User: What surface does this 74-residue minibinder cover on its target, a putative ferric uptake regulator of the Fur family from Leptospirillum?

Target: MGVDGREKRFSYEDMTALLAEKGCRLTEQRDIILKAILSFPLTFSPMDLEKLLMVSDPALGRATIFRAIDLFLEMGILEKIHRESGDDVYLVGSVGHHHHLICRVCGEIRDIDSCPFEEGIHEIMRQAGYSEGYHRIEIEGICGVCKKVSEENPEEHSGRSRAHGGKVRQFH

Starting binder: MIDENGKYKLKWKEEYDPETGRYALILELQVGNFFVRVEIPQSGDFRDNDALIREIDKLAEQILEFLDELEKEN

In silico complex, binder last:
């Protein structure tokens, strides 16, 4: 589960191909924004992207950045992850279904490699008269690291990795 | 919102999804420390369909099994 998302996600070439497929021009501004998005290890907020671009390309306005995010979301270049526990975040899309496991304490997000509920979801779609098979699953819980930290040190704050107990950091 | 077995809360509804321009079935399941949201794009003919309701219950059971597996690994 851990690094699988990096290998499956759209490359720069995939993203530009998606733009071309939809008839959208790769402007200089869109190109800069796409490359900035790719610099994030997994997820970003619009504010994080804006902060990054203010340093590297200060001529880009906030409105231009947000319009690009909306466009890329519409095209499937980006995905939005809905969270019950906080603000939505975004990540680079990939081929196939994307299902996410989210720690509500530290915000770590992991992809679930395959749809564990594919058969059940497909049957619901069939009963409703649909035959197409995309869907979204977001699961919020508490990851193993955060659970152990809470049990051992209730004053621990998220945002930094701990050296103690590093052998089990994954949800699984 | 129904606690059918005293172990979880299952709620489902139809919502308009502006990203896809379609209505979607939203299933929300709360059990222990887990909250699960499943979004399925559909036309919205879910009311009074016993077969569909049974499939929703089956999906909830699959989700519960998956969550139990996650809990054991943590």
């Amino acid at each position: 589960m851990g690094v699988d998302g990096r290998e499956k996600r759209f490359s720069y070439e995939d993203m530009t191909a998606l733009l071309a497929e939809k008839g959208c021009r790769l402007t200089e501004q869109r190109d800069i924004i796409l490359k900035a998005i790719l610099s994030f290890p997994l997820t970003f907020s619009p504010m994080d992207l804006e902060k990054l671009l203010m340093v590297s390309d200060p001529a880009l306005g906030r409105a231009t950045i947000f319009r690009a995010i909306d466009l890329f979301l519409e095209m499937g270049i980006l995905e939005k992850i809905h969270r019950e526990s906080g603000d939505d975040v975004y990540l680079v899309g990939s081929v196939g279904h994307h299902h996410h496991l989210i720690c509500r304490v530290c915000g770590e997000i992991r992809d679930i490699d395959s749809c564990p509920f594919e058969e059940g979801i497909h049957e619901i779609m069939r009963q409703a008269g649909y035959s197409e098979g995309y869907h979204r699953i977001e699961i919020e819980g508490i990851c193993g690291v955060c659970k152990k930290v809470s049990e051992e040190n209730p004053e621990e704050h998220s945002g930094r990795s701990r050296a103690h107990g590093g052998k089990v950091r994954q949800f699984h | 919102m129904i606690d059918e077995n005293g172990k979880y809360k299952l709620k489902w509804k139809e919502e308009y999804d502006p990203e896809t321009g379609r209505y979607a079935l939203i299933l929300e399941l709360q059990v222990g420390n887990f909250f699960v949201r499943v979004e399925i794009p559909q036309s919205g003919d879910f009311r009074d369909n016993d077969a569909l309701i049974r499939e929703i219950d089956k999906l909830a059971e699959q989700i519960l099994e998956f969550l139990d597996e996650l809990e054991k690994e943590n």

Advisor: It covers an exposed strand edge and the neighboring helix. The binder's third strand pairs with the target's R136 to E140, while its helix lies against the target's F117, I121 and I124. All structures and effects here are computed, not measured by experiment. Residues I number above 74 are the target's, and the rest are the binder's. Each trial is compared with the template, the best design so far.

User: How would you rate R37→K with I40→V?

Advisor: Most likely harmful, so the template stays. On the pairing strand, K37 keeps the backbone hydrogen bond to E138 but loses arginine's salt bridge there and its contact with H82. The smaller V40 reaches M125 but no longer I121 or I124. Either loss could be responsible.

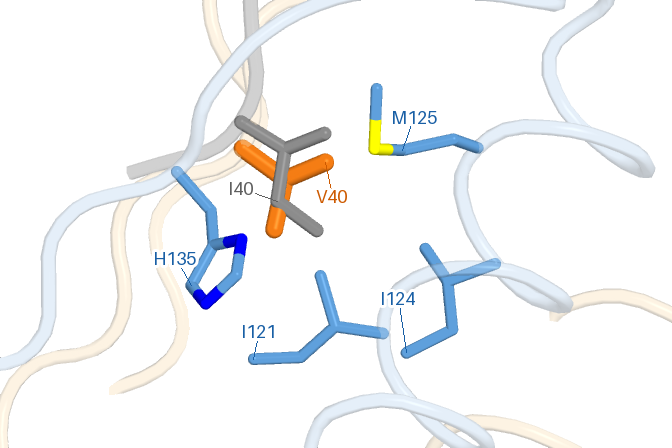
I40→V beside the target's I121, I124 and M125, with the old side chain gray, the new one orange and target residues blue. Only one of the repeated predictions is pictured each time, with dashes for its possible hydrogen bonds; the text counts only contacts that most of the models share.

User: Do E19→D, I40→T, Q42→N and F46→D together help or damage the interface?

Advisor: Binding likely holds, and the template stays. D19 loses a salt bridge to K80, T40 only grazes the hydrophobic patch, N42 lets go of Y130, and D46 has no lasting contact. New contacts from P41 and Q62 may compensate.

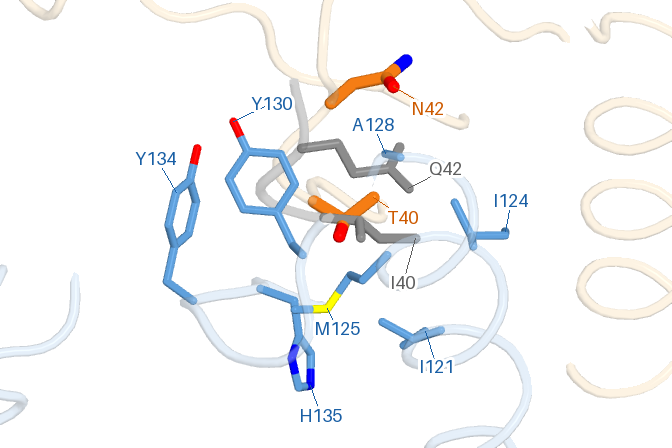
I40→T and Q42→N near the target's I121, I124, M125 and Y130.

User: Is the R37→Y, Q42→L variant stronger or weaker than the template?

Advisor: Neither; predicted binding is about equal, so it is set aside. Y37 gives up the E138 salt bridge but still rests against H82. L42 keeps A128 and loses Y130, apparently at little overall cost.

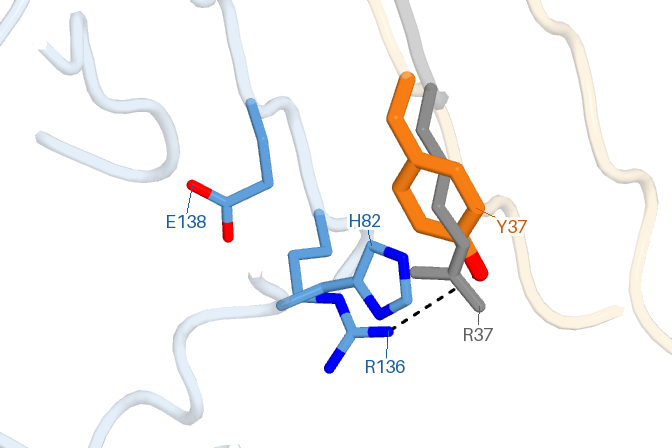
R37→Y near the target's H82, R136 and E138.

User: What is the net effect of E19→K, P41→T, S43→K and Q62→E?

Advisor: A predicted gain, and this becomes the template. Unlike proline, T41 has a backbone NH, and it hydrogen-bonds to the backbone of Y134, plausibly extending the strand pairing. K19 loses the K80 salt bridge, K43 loses a hydrogen bond to Y130, and E62 remains peripheral. No substitution is tested alone.

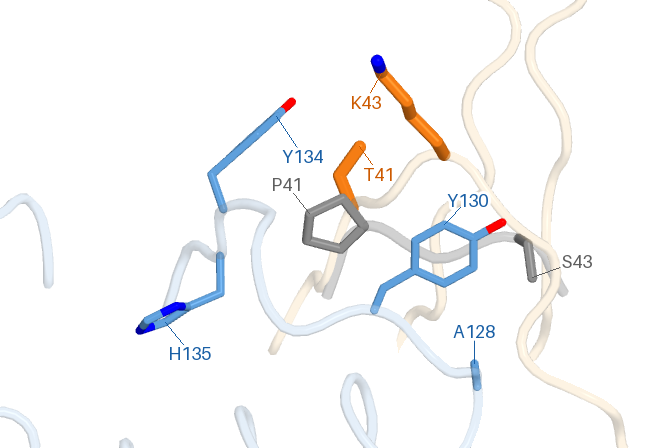
P41→T and S43→K near the target's Y130 and Y134.

User: Do K43→P and F66→Y leave binding increased, decreased or unchanged?

Advisor: Increased, by prediction, and both carry forward. In the loop after the strand, P43 settles against Y130, which lysine only brushed. On the helix, Y66 keeps P116, F117 and I139 but leaves I112. Proline's compact ring may suit the aromatic Y130, though either substitution could contribute.

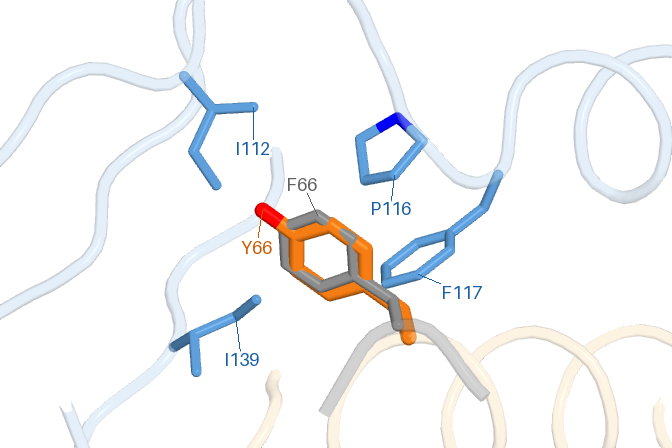
F66→Y among the target's I112, P116, F117 and I139.

User: What happens with N33→D and L70→A?

Advisor: Binding probably deteriorates, so neither is kept. D33 gains a salt bridge to K147 but leaves I142. Alanine at helix position 70 cannot reach L101 as leucine does, and F34 loses I139 and H172. The new charge pair seems not to repay the lost packing.

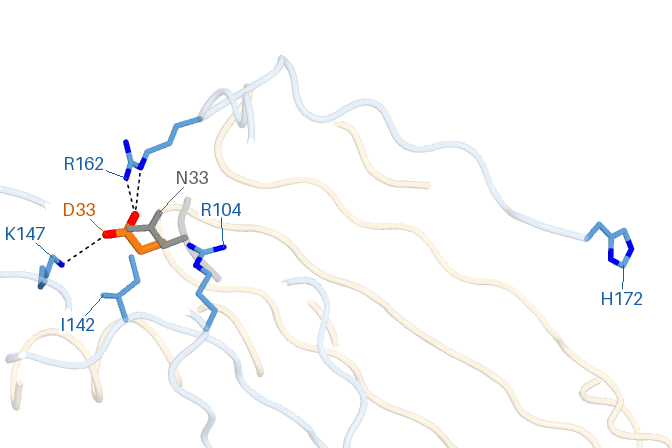
N33→D near the target's R104, I142 and K147.

User: How do you rate R47→A with Y66→F?

Advisor: Harmful, most likely, and the template stands. A47 loses arginine's hydrogen bond to the A128 backbone and most of its contact there. F66 touches the same residues as tyrosine, which points toward position 47, although a role for the hydroxyl remains possible.

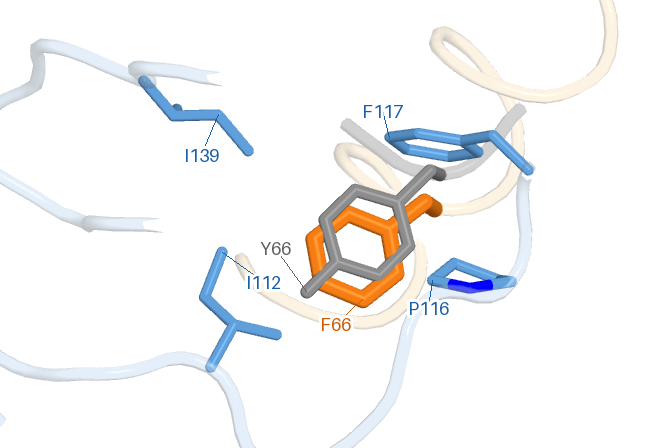
Y66→F beside the target's P116, F117 and I139.

User: Would V38→I with Y66→R help or damage the interface?

Advisor: Binding likely suffers, so both are dropped. The binder shifts, and I38 keeps I121 and I137 but loses F117. R66 retains only F117, suggesting that a flexible, charged chain covers this nonpolar patch less well than a ring.

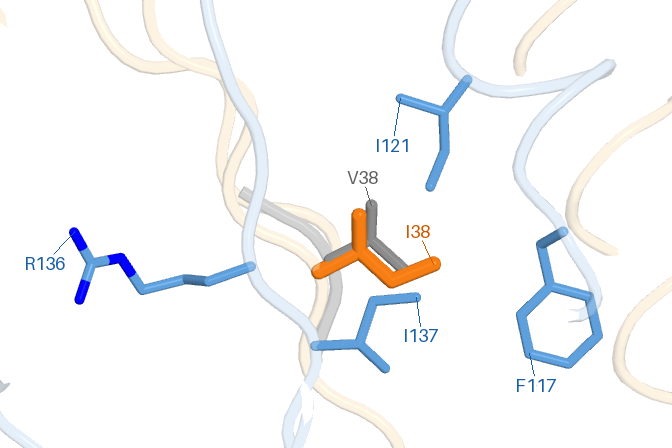
V38→I among the target's F117, I121 and I137.

User: Is a variant with E39→F, E62→Q, L70→Y and N74→A stronger or weaker?

Advisor: Much weaker in the prediction, so the template stays. F39 lies against R136 and E138, and Y70 adds R110 and C143. However, Q62 loses the hydrogen bond to the G120 backbone, A74 leaves Q170, and the binder moves. The bulkier rings may disturb the fit.

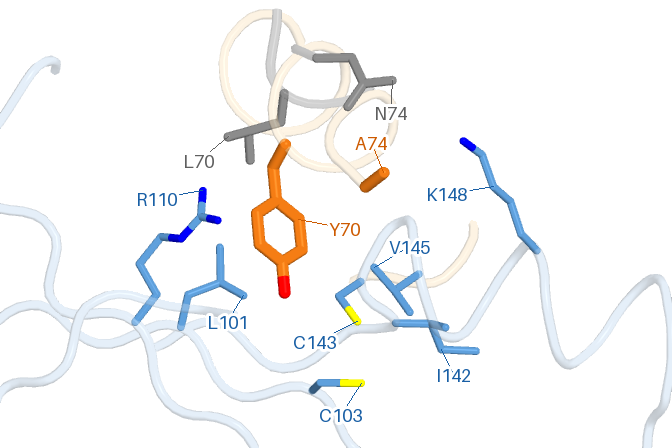
L70→Y and N74→A near the target's L101, R110, C143 and V145.

User: What is the net effect of R37→E and E71→S?

Advisor: A predicted loss, and neither carries forward. E37 forms a salt bridge with R136 in place of E138 and loses H82. An acid next to the acidic E138 may be unfavorable. S71 gives up only faint contacts with F171 and H172.

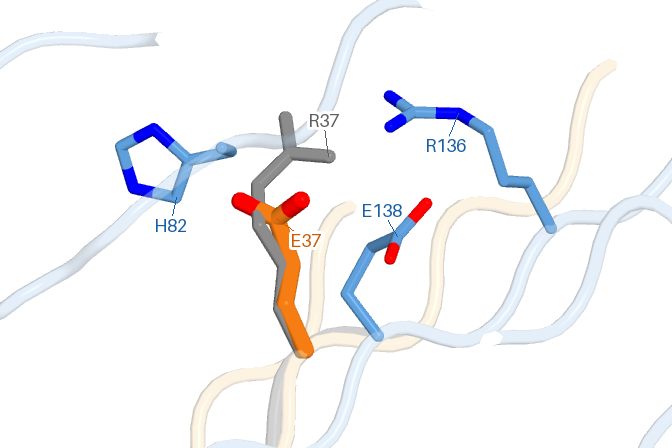
R37→E near the target's H82, R136 and E138.

User: How would you classify binding with R47→E and L59→A?

Advisor: Decreased in the model, leaving the template as it is. E47 loses hold of A128. L59 spans F117, G120, I121 and I124 on the target's helix, whereas alanine just skims I124, probably leaving a hydrophobic gap.

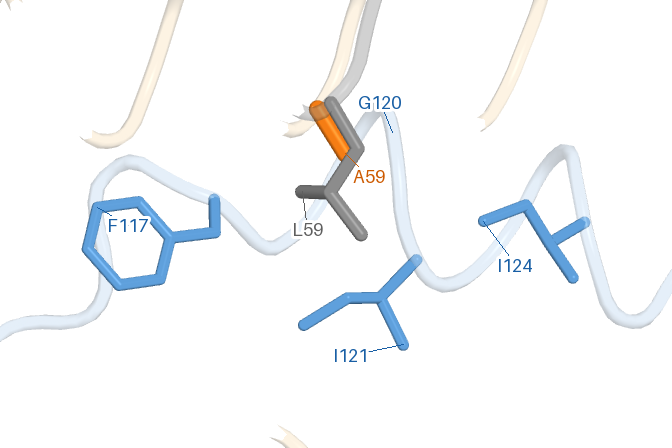
L59→A facing the target's F117, G120, I121 and I124.

User: What happens when the binder carries F35→Y and R37→Y?

Advisor: Binding probably stays level, so the template remains. Both keep their backbone pairing. Y35 adds contact with E140, while Y37 lies against E138 and H82 without the salt bridge.

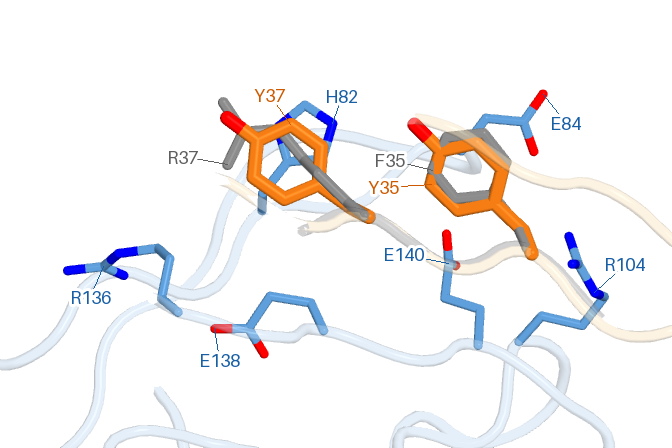
F35→Y and R37→Y near the target's H82, E84, E138 and E140.

User: How would you rate E39→R with L70→Q?

Advisor: Most likely very harmful, and both are discarded. R39 keeps its backbone bond but puts a positive charge beside R136, while the polar Q70 loses L101. The binder shifts, perhaps from both repulsion and lost packing.

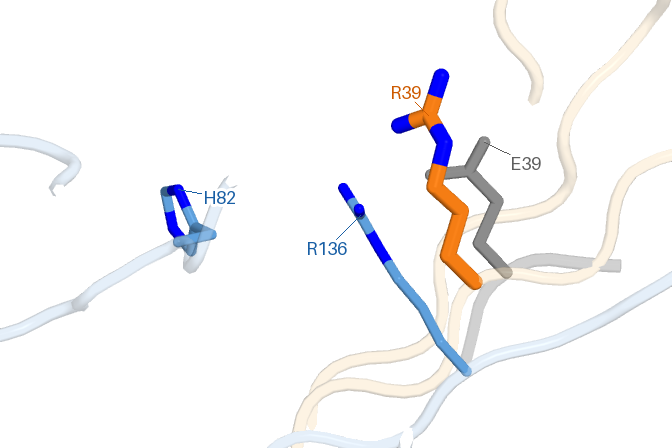
E39→R near the target's H82 and R136.

User: Do F34→Y, V36→I, R37→L and E62→D help or damage the interface?

Advisor: Binding likely suffers badly, so none is kept. Y34 loses F171 and H172, I36 still meets I139, L37 lacks the E138 salt bridge, and the shorter D62 loses the G120 hydrogen bond. V38 also leaves F117 and I121, suggesting a loosened hydrophobic center.

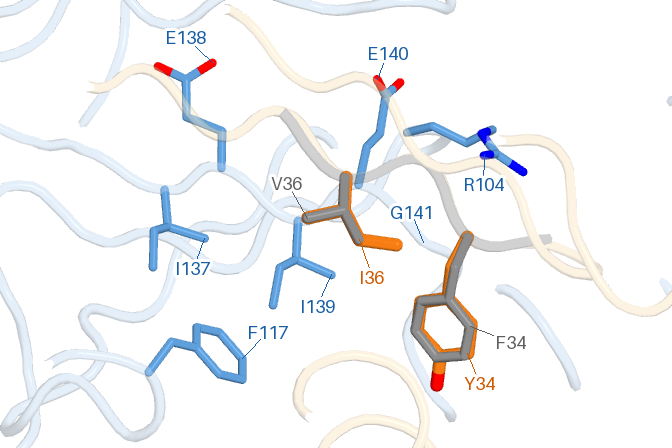
F34→Y and V36→I near the target's F117, I139 and G141.

User: Is the Q30→R, R37→Y variant stronger or weaker?

Advisor: It is predicted to be stronger and becomes the template. From the second strand, R30 forms a salt bridge with E84, where glutamine only brushed R104. Y37 hydrogen-bonds to H82 and rests against E138. Earlier trials containing Y37 come out level, so R30 or the combination may explain the gain.

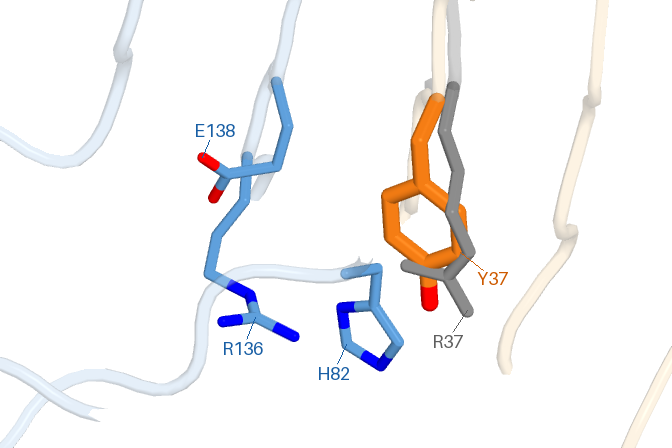
R37→Y beside the target's H82, R136 and E138.

User: What is the net effect of G44→P and N49→V?

Advisor: A large predicted loss, so the template stays. G44 only grazes Y130, and N49, P44 and V49 make no lasting target contact, so their contacts do not explain it. The loop may be distorted, and F34 and V38 do lose contacts farther away.

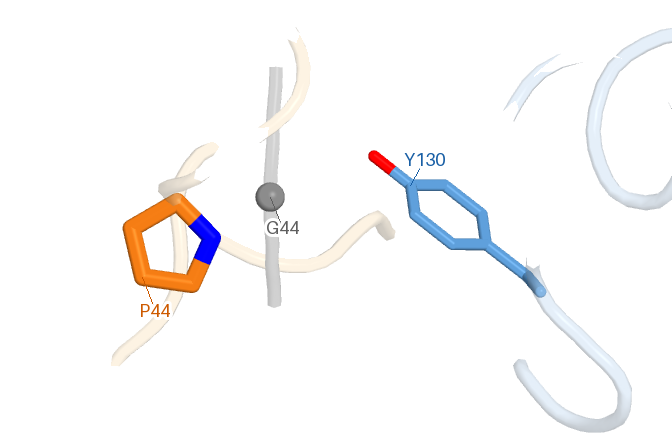
G44→P near the target's Y130.

User: Which design is best overall?

Advisor: The one carrying E19→K, Q30→R, R37→Y, P41→T, S43→P, Q62→E and F66→Y. It is predicted to bind far better than the start, with a confidently modelled interface.

Final binder: MIDENGKYKLKWKEEYDPKTGRYALILELRVGNFFVYVEITQPGDFRDNDALIREIDKLAEEILEYLDELEKEN

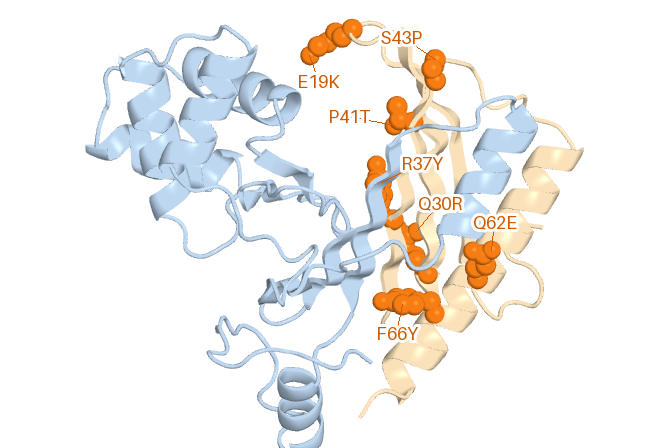
The final complex, with the target pale blue, the binder pale orange and side chains that differ from the start as orange spheres.

User: What does this target want from a binder?

Advisor: The predictions favor a strand paired with the target's edge through binder positions 35, 37, 39 and 41, with threonine preferred to proline at 41. Beside it, they favor hydrophobic side chains at 34, 36, 38, 40 and 59 covering the target's F117, I121, I124 and I139, an aromatic ring at 66, and leucine at 70 against L101.

Around the rim, they favor R30 near E84, tyrosine or arginine at 37 near H82, E39 opposite R136, P43 against Y130, R47 at A128 and E62 near G120.

They disfavor shrinking 59 or 70, putting an acid beside E138 or a positive charge beside R136, and altering the loop at 44 and 49. Since every trial combines substitutions, each single preference remains an inference.